Student: How does a nanobody grip a site where hydrophobic side chains and exposed backbone lie among glutamates and arginines? The target is a nuclear transport factor 2 family protein from Pseudomonadota.

Target: MTTTSSSPALQTVERFLEHIFRGETAQAMALVAPQAAFVGARAEGHPRIAFQGRFTGPEGAQRFFTAFGEALEPGEFEITGRFGEGEHAALYGRLRHRSRATGRDFASDWALVCRVRDGQLHFYHFYEDTAALEVALGVAPEAAIAA

Starting nanobody: QVQLQESGGGLVQPGGSLRLSCAASGFTFSHSIMYWVRQAPEKGLEWVSTIFPGGRTPYYKDSVKGRFTVSRDNAKNTLYLQMNSLKPEDAAQYYCAKRRSGSLVGDVADEDSIYRGQGTQVTVSS

This is the structural model for those sequences.
């Protein structure tokens, strides 16, 4: 089913994601503003999860996706809802990836919140179940593992 | 180690059809995003199609959309490309591909970023 949308912000985010999934990295990065903020889950980051925290501009976005792919084998990524208003866009859905370090599945709902200006991404915040991610990656706190 | 073996190429007339196959081994095929790329004589590699592990949302280069269909059989570790309404510009060596690194960055049309097989030749002549 194709979701109809007239939002320019949403269309820009959808184009960005499509370029990523098509393996068109140069075209994806051309949609990223020089000072754009890409945030993986927690803005503070995590000492053992290289794709969490804040990343700046096209170079930072490349580092974000590189770190993600080094930790996880990309699997299923489903968009179940999306909307845009003004400069803002949000998408959400479900994903299932495989941890390279542990071989465990990582299944999560996810959300993506973006801000777009002049056809470029200025803010990109990806949210997911970080507790499940930490377990899947084998970096969960000792108390959570001991159960 | 990753091994990919393409087959099913051949000579067809414009408007004809071919079905390419790719046998995969040495990795968990059912969990991997797979790609078709192609290379015409004296040209670089060109992305053709992407298919996710579940097979539900394939992506296609604009010039082949509506004519080509990518599919996979995870039980047989096999990737397919059904090519209909072939045109002379589709003539190329076709490769199935998987990214070398786990990164989602790096173009799949960059040979240093992918594993691929030896390819299978598609020739379209009037």
């Amino acid at each position: 089913m194709t979701t109809t949308s007239s939002s320019p912000a949403l269309q820009t985010v959808e184009r960005f994601l499509e370029h990523i999934f098509r393996g068109e990295t140069a075209q994806a990065m051309a949609l990223v503003a020089p000072q754009a903020a890409f945030v993986g889950a927690r803005a503070e980051g995590h000492p053992r999860i290289a794709f969490q925290g804040r990343f700046t501009g096209p170079e930072g976005a490349q580092r974000f996706f590189t770190a993600f792919g080094e930790a996880l084998e990309p699997g299923e990524f489903e968009i179940t809802g999306r909307f845009g208003e003004g400069e803002h866009a949000a998408l959400y859905g479900r994903l299932r990836h495989r941890s390279r370090a542990t071989g465990r599945d990582f299944a999560s709902d996810w959300a993506l919140v973006c801000r777009v200006r002049d056809g470029q991404l200025h803010f990109y915040h990806f949210y997911e179940d970080t507790a499940a991610l930490e377990v899947a990656l084998g970096v969960a706190p000792e108390a959570a593992i001991a159960a | 180690q990753v091994q990919l073996q393409e087959s099913g190429g051949g000579l067809v007339q414009p408007g004809g059809s071919l079905r390419l196959s790719c046998a995969a081994s040495g990795f968990t095929f059912s969990h991997s995003i797979m790609y078709w790329v192609r290379q015409a004589p004296e040209k670089g590699l060109e992305w053709v199609s992407t298919i996710f592990p579940g097979g539900r949302t394939p992506y296609y280069k604009d010039s082949v959309k509506g004519r080509f269909t990518v599919s996979r059989d995870n039980a047989k570790n096999t990737l397919y490309l059904q090519m209909n309404s072939l045109k002379p510009e589709d003539a190329a060596q076709y490769y199935c591909a998987k990214r070398r690194s786990g990164s989602l960055v790096g173009d799949v049309a960059d040979e240093d970023s992918i594993y691929r097989g030896q390819g299978t030749q598609v020739t379209v002549s009037s």

Tutor: It has to cover the nonpolar surface while giving buried polar groups partners in place of water. The structures here are computed, so every effect on binding is a prediction rather than a measurement. Numbering is sequential along each chain, with no antibody scheme, and each step is compared with the incumbent, the best design so far.

Student: What does G106S in CDR3 do?

Tutor: Predicted binding is reduced. The binder's Gly106 backbone hydrogen-bonds to target Thr25, but the serine variant cannot be placed reliably, so the cause is unclear.

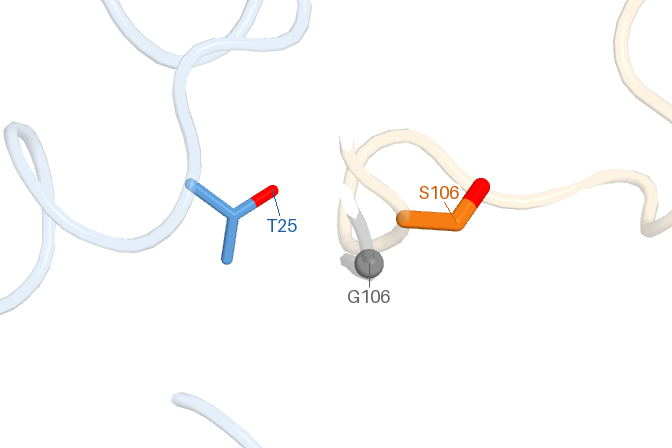
G106S beside target Thr25, with the old side chain gray, the new one orange and target residues blue. These views use one predicted model apiece and draw its polar contacts as dashes; the text goes by what most predictions agree on, which may be fewer bonds.

Student: And V108Y, further along that loop?

Tutor: Predicted affinity falls. The binder's Val108 makes a main-chain hydrogen bond with the backbone of target Gly23. A bulky ring might disturb that pairing, though the tyrosine model is too uncertain to tell.

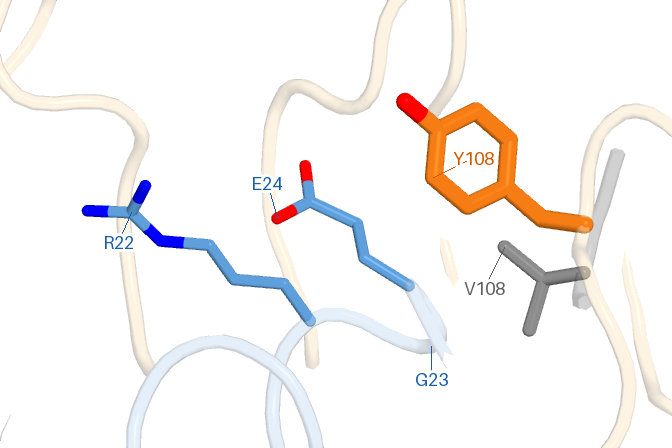
V108Y with target Arg22, Gly23 and Glu24.

Student: What about R99S, early in CDR3?

Tutor: The modelled interaction gets weaker, leaving the start as incumbent. The binder's Arg99 only grazes target Ile20 and Gly23, and serine yields no dependable arrangement, so contacts explain little.

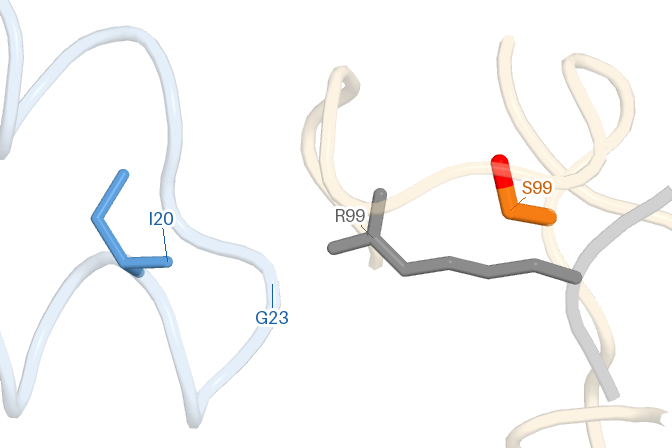
R99S with target Ile20 and Gly23.

Student: How does G102K in CDR3 fare?

Tutor: Predicted binding is improved, making this the incumbent. Glycine brushes target Gly69, Glu70 and Arg100, whereas lysine lies against that arginine and adds a backbone hydrogen bond to it. Both are positive, so the gain probably reflects fit more than attraction between their charges. Binder Val105 meanwhile loses contact with target Thr66.

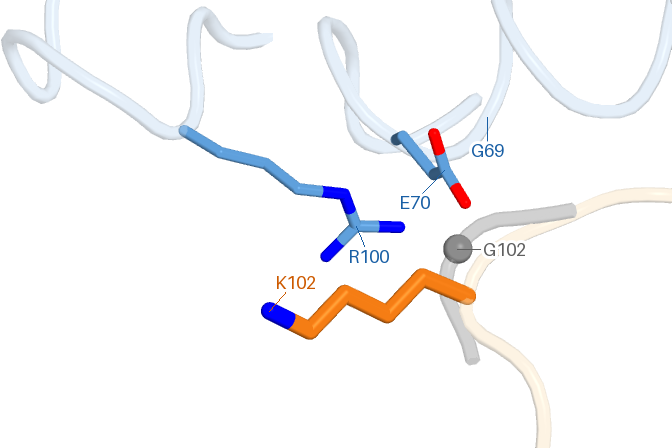
G102K with target Gly69, Glu70 and Arg100.

Student: What happens with V105Y nearby?

Tutor: It lowers predicted affinity. Valine rests against target Thr25 and Gln62, while tyrosine keeps only Gln62. A compact, branched side chain seems to fit this spot better.

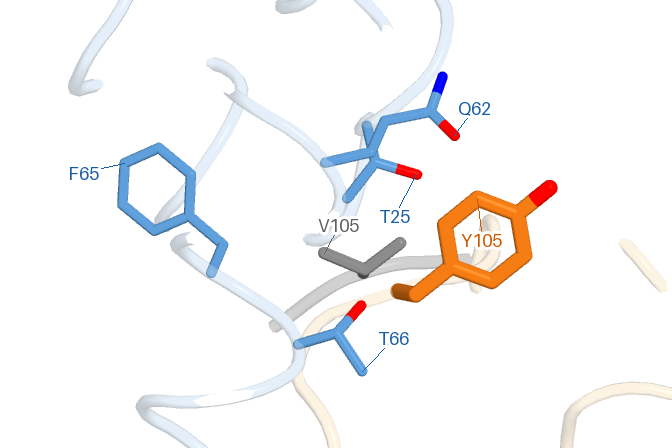
V105Y with target Thr25, Gln62, Phe65 and Thr66.

Student: And S103Q in the same loop?

Tutor: Predicted binding is reduced. Either side chain sits against target Thr66, and binder Gly55 even gains a backbone hydrogen bond to target Glu76. The contacts don't account for the decline.

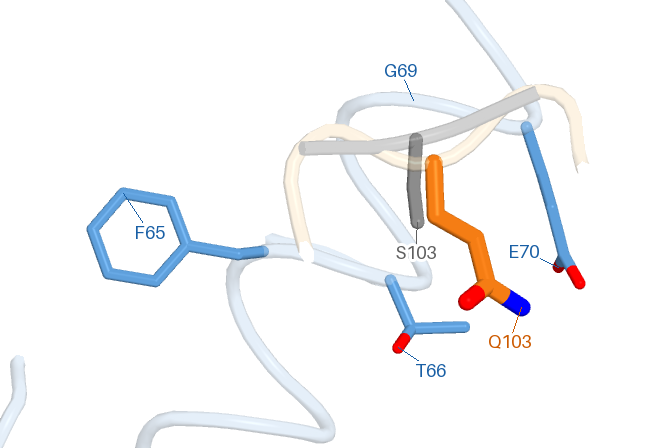
S103Q with target Phe65, Thr66, Gly69 and Glu70.

Student: What does T57N do in CDR2?

Tutor: Predicted affinity rises, so Asn57 joins Lys102 in the incumbent. Neither threonine nor asparagine touches the target consistently here, which leaves the gain unexplained.

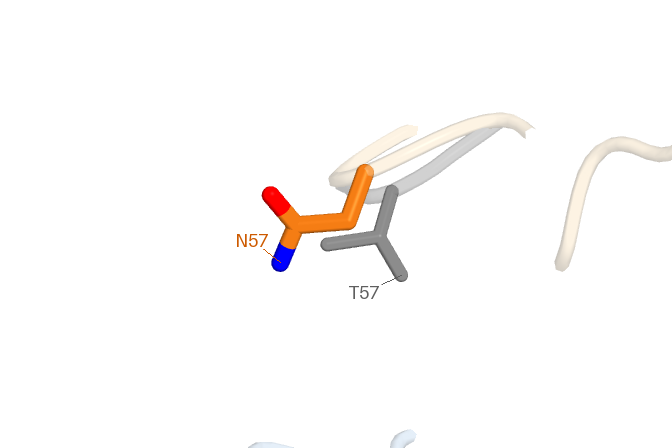
T57N, with no target residue near enough to show.

Student: Back in CDR3, what about G106H?

Tutor: Predicted binding is essentially unchanged, and the incumbent keeps glycine. Histidine skims target Gly23 and loses the hydrogen bond to target Thr25, while binder Asp107 loses its bond to target Ala26. Gains elsewhere may compensate: binder Lys98 forms a salt bridge with target Glu73, and binder Thr50 and Tyr59 settle against target Phe21 and Glu18, respectively. Size alone therefore cannot explain the serine result.

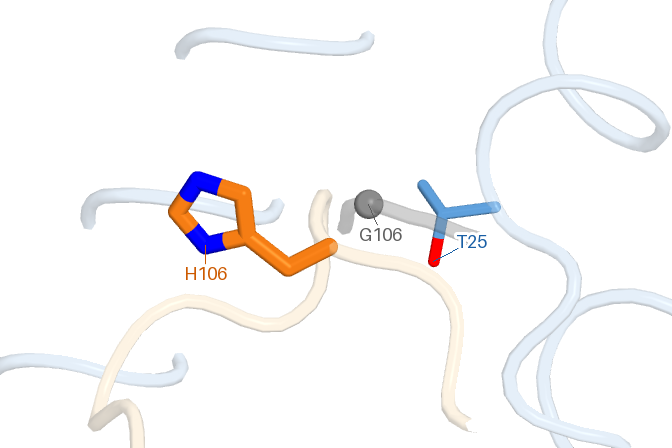
G106H beside target Thr25.

Student: How does R56H in CDR2 turn out?

Tutor: The modelled interaction gets much weaker. Histidine presses against target Glu76, which arginine only just reaches, but it is mostly uncharged at neutral pH. Losing a positive charge beside that glutamate plausibly matters, and binder Leu104 also loses contact with target Phe65.

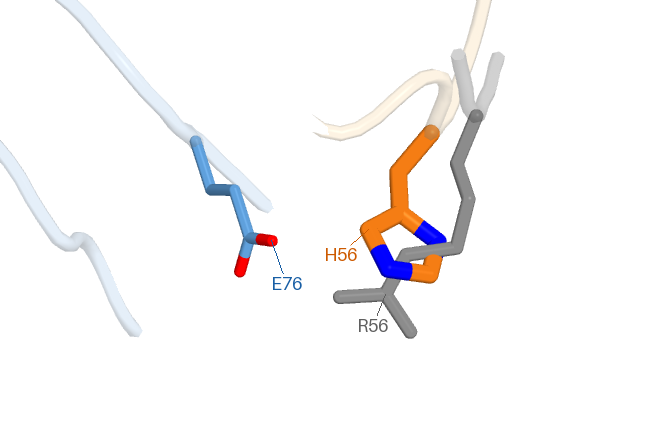
R56H beside target Glu76.

Student: Suppose K102G puts glycine back in CDR3?

Tutor: Predicted affinity falls, so lysine stays. Its packing against target Arg100 gives way to glancing contacts, and binder His31 loses a hydrogen bond to target Glu73. Binder Val105 regains target Phe65 and Thr66, apparently without making up the difference.

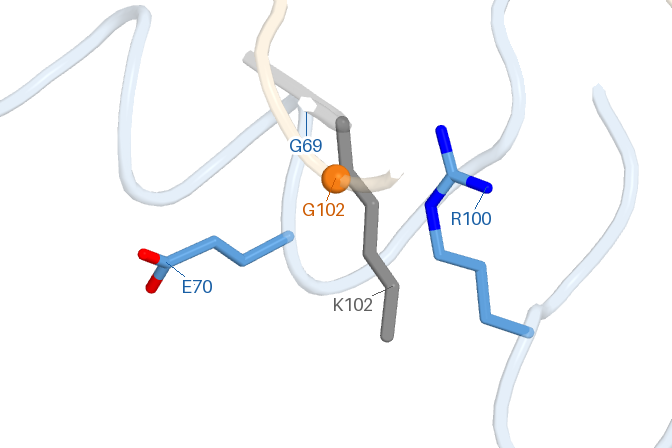
K102G with target Gly69, Glu70 and Arg100.

Student: What comes of P53L in CDR2?

Tutor: Predicted binding is sharply reduced. Proline lies against target Gly75; leucine also reaches target Glu73 and Pro74, but binder His31 loses its hydrogen bond to that glutamate. Proline's small, rigid ring may hold the loop in a shape that is worth more than the added contact.

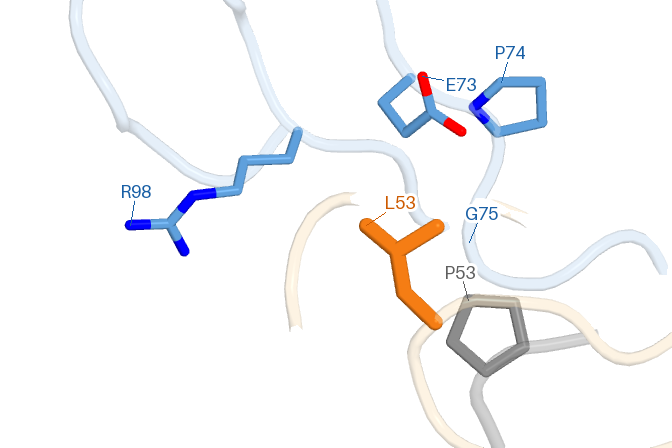
P53L with target Glu73, Pro74, Gly75 and Arg98.

Student: And the CDR1 mutation Y35S?

Tutor: Predicted affinity falls steeply. Tyrosine lightly touches target Phe21, Arg22 and Gly23, and serine makes no lasting contact. Elsewhere, binder His31 and Thr50 lose their hydrogen bonds to target Glu73 and Phe21, and binder Leu104 leaves target Phe65. Such scattered losses suggest that the ring supports the surrounding binding surface.

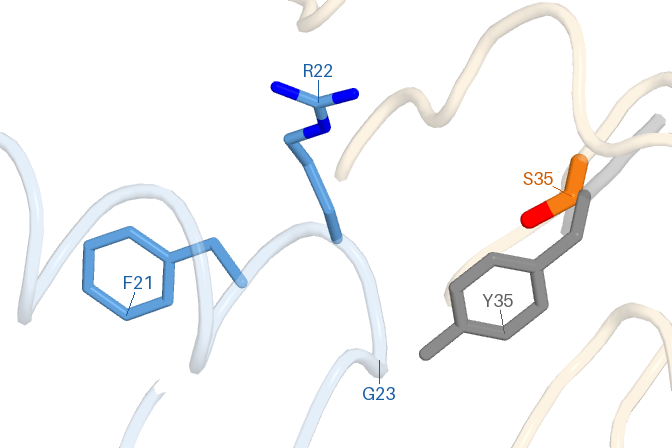
Y35S with target Phe21, Arg22 and Gly23.

Student: What does P58I in CDR2 do?

Tutor: The modelled interaction gets much stronger, and this variant becomes the incumbent. Neither residue makes steady contact with the target. However, neighbouring binder Asn57 now lies against target Phe77 and hydrogen-bonds to its backbone, while binder Val105 regains target Phe65. Removing this proline may free the backbone enough for the asparagine to reach the target strand.

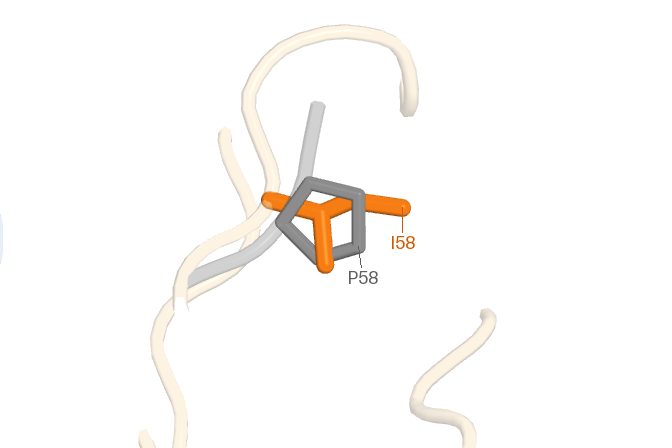
P58I, with no target residue close enough to appear.

Student: How about S32N in CDR1?

Tutor: Predicted affinity stays about level, so serine remains. Neither small polar residue engages the target consistently, which fits that result.

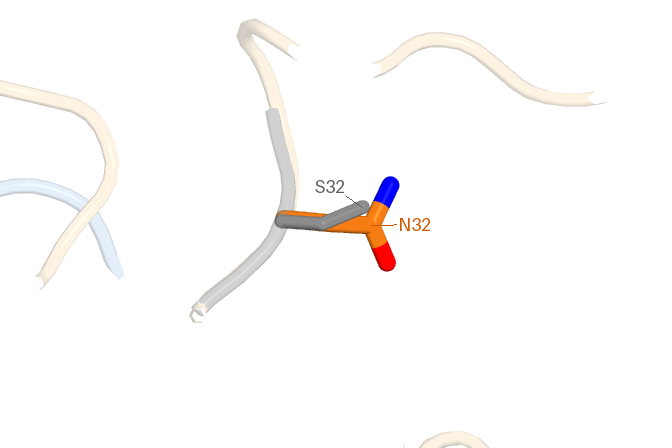
S32N, with no target residue within drawing range.

Student: And H31R next door?

Tutor: Predicted binding is about unchanged, and histidine is retained. Both residues lie against target Glu73 and Arg98. Arginine replaces the hydrogen bond to that glutamate with a salt bridge, but brings positive charge near the target arginine, and binder Asn57 loses its packing against target Phe77. These effects may cancel.

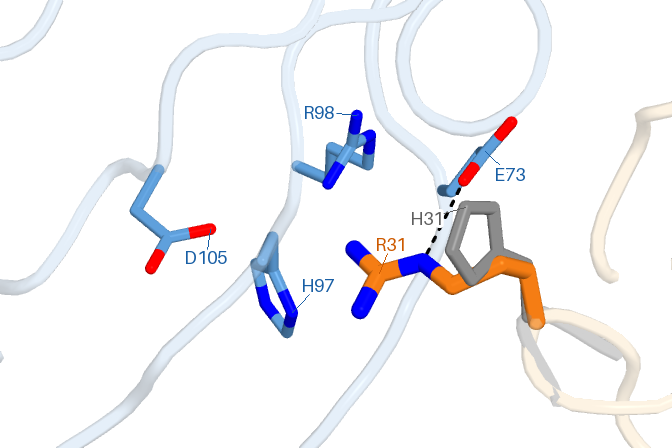
H31R with target Glu73, His97, Arg98 and Asp105.

Student: Which design comes out best overall?

Tutor: The one carrying G102K, T57N and P58I. Its predicted binding is greatly improved over the start, and its interface is modelled with confidence.

Final nanobody: QVQLQESGGGLVQPGGSLRLSCAASGFTFSHSIMYWVRQAPEKGLEWVSTIFPGGRNIYYKDSVKGRFTVSRDNAKNTLYLQMNSLKPEDAAQYYCAKRRSKSLVGDVADEDSIYRGQGTQVTVSS

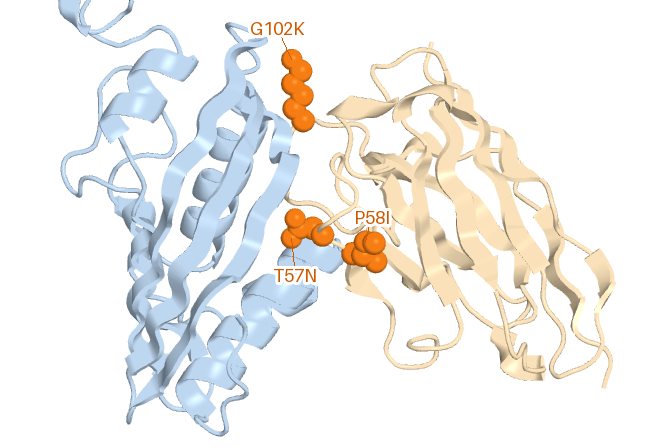
The final complex, with the target pale blue, the binder pale orange and side chains that differ from the start as orange spheres.

Student: So what does this target want from a binder?

Tutor: The predictions favor nonpolar packing combined with hydrogen bonds to the target's backbone. Binder Phe52 and Tyr59 put aromatic rings against target Phe21, binder Leu104 covers target Phe65, Phe68 and Pro74, and compact binder Val105 meets target Thr25 and Phe65. Binder Trp47, Thr50, Asp107 and Val108 bond to backbone between target Phe21 and Ala26, as binder Asn57 does at target Phe77. Many of these roles rest on modelled contacts alone.

Around that core, the predictions favor a binder with positive Arg56 facing target Glu76, long Lys102 against target Glu70 and Arg100, and small, polar Ser103 at target Thr66. They also prefer proline at binder position 53 but isoleucine at 58. They disfavor tyrosine at binder positions 105 and 108, serine at 106, and trimming the binder's Tyr35 or Arg99 to serine, however little those two touch the target.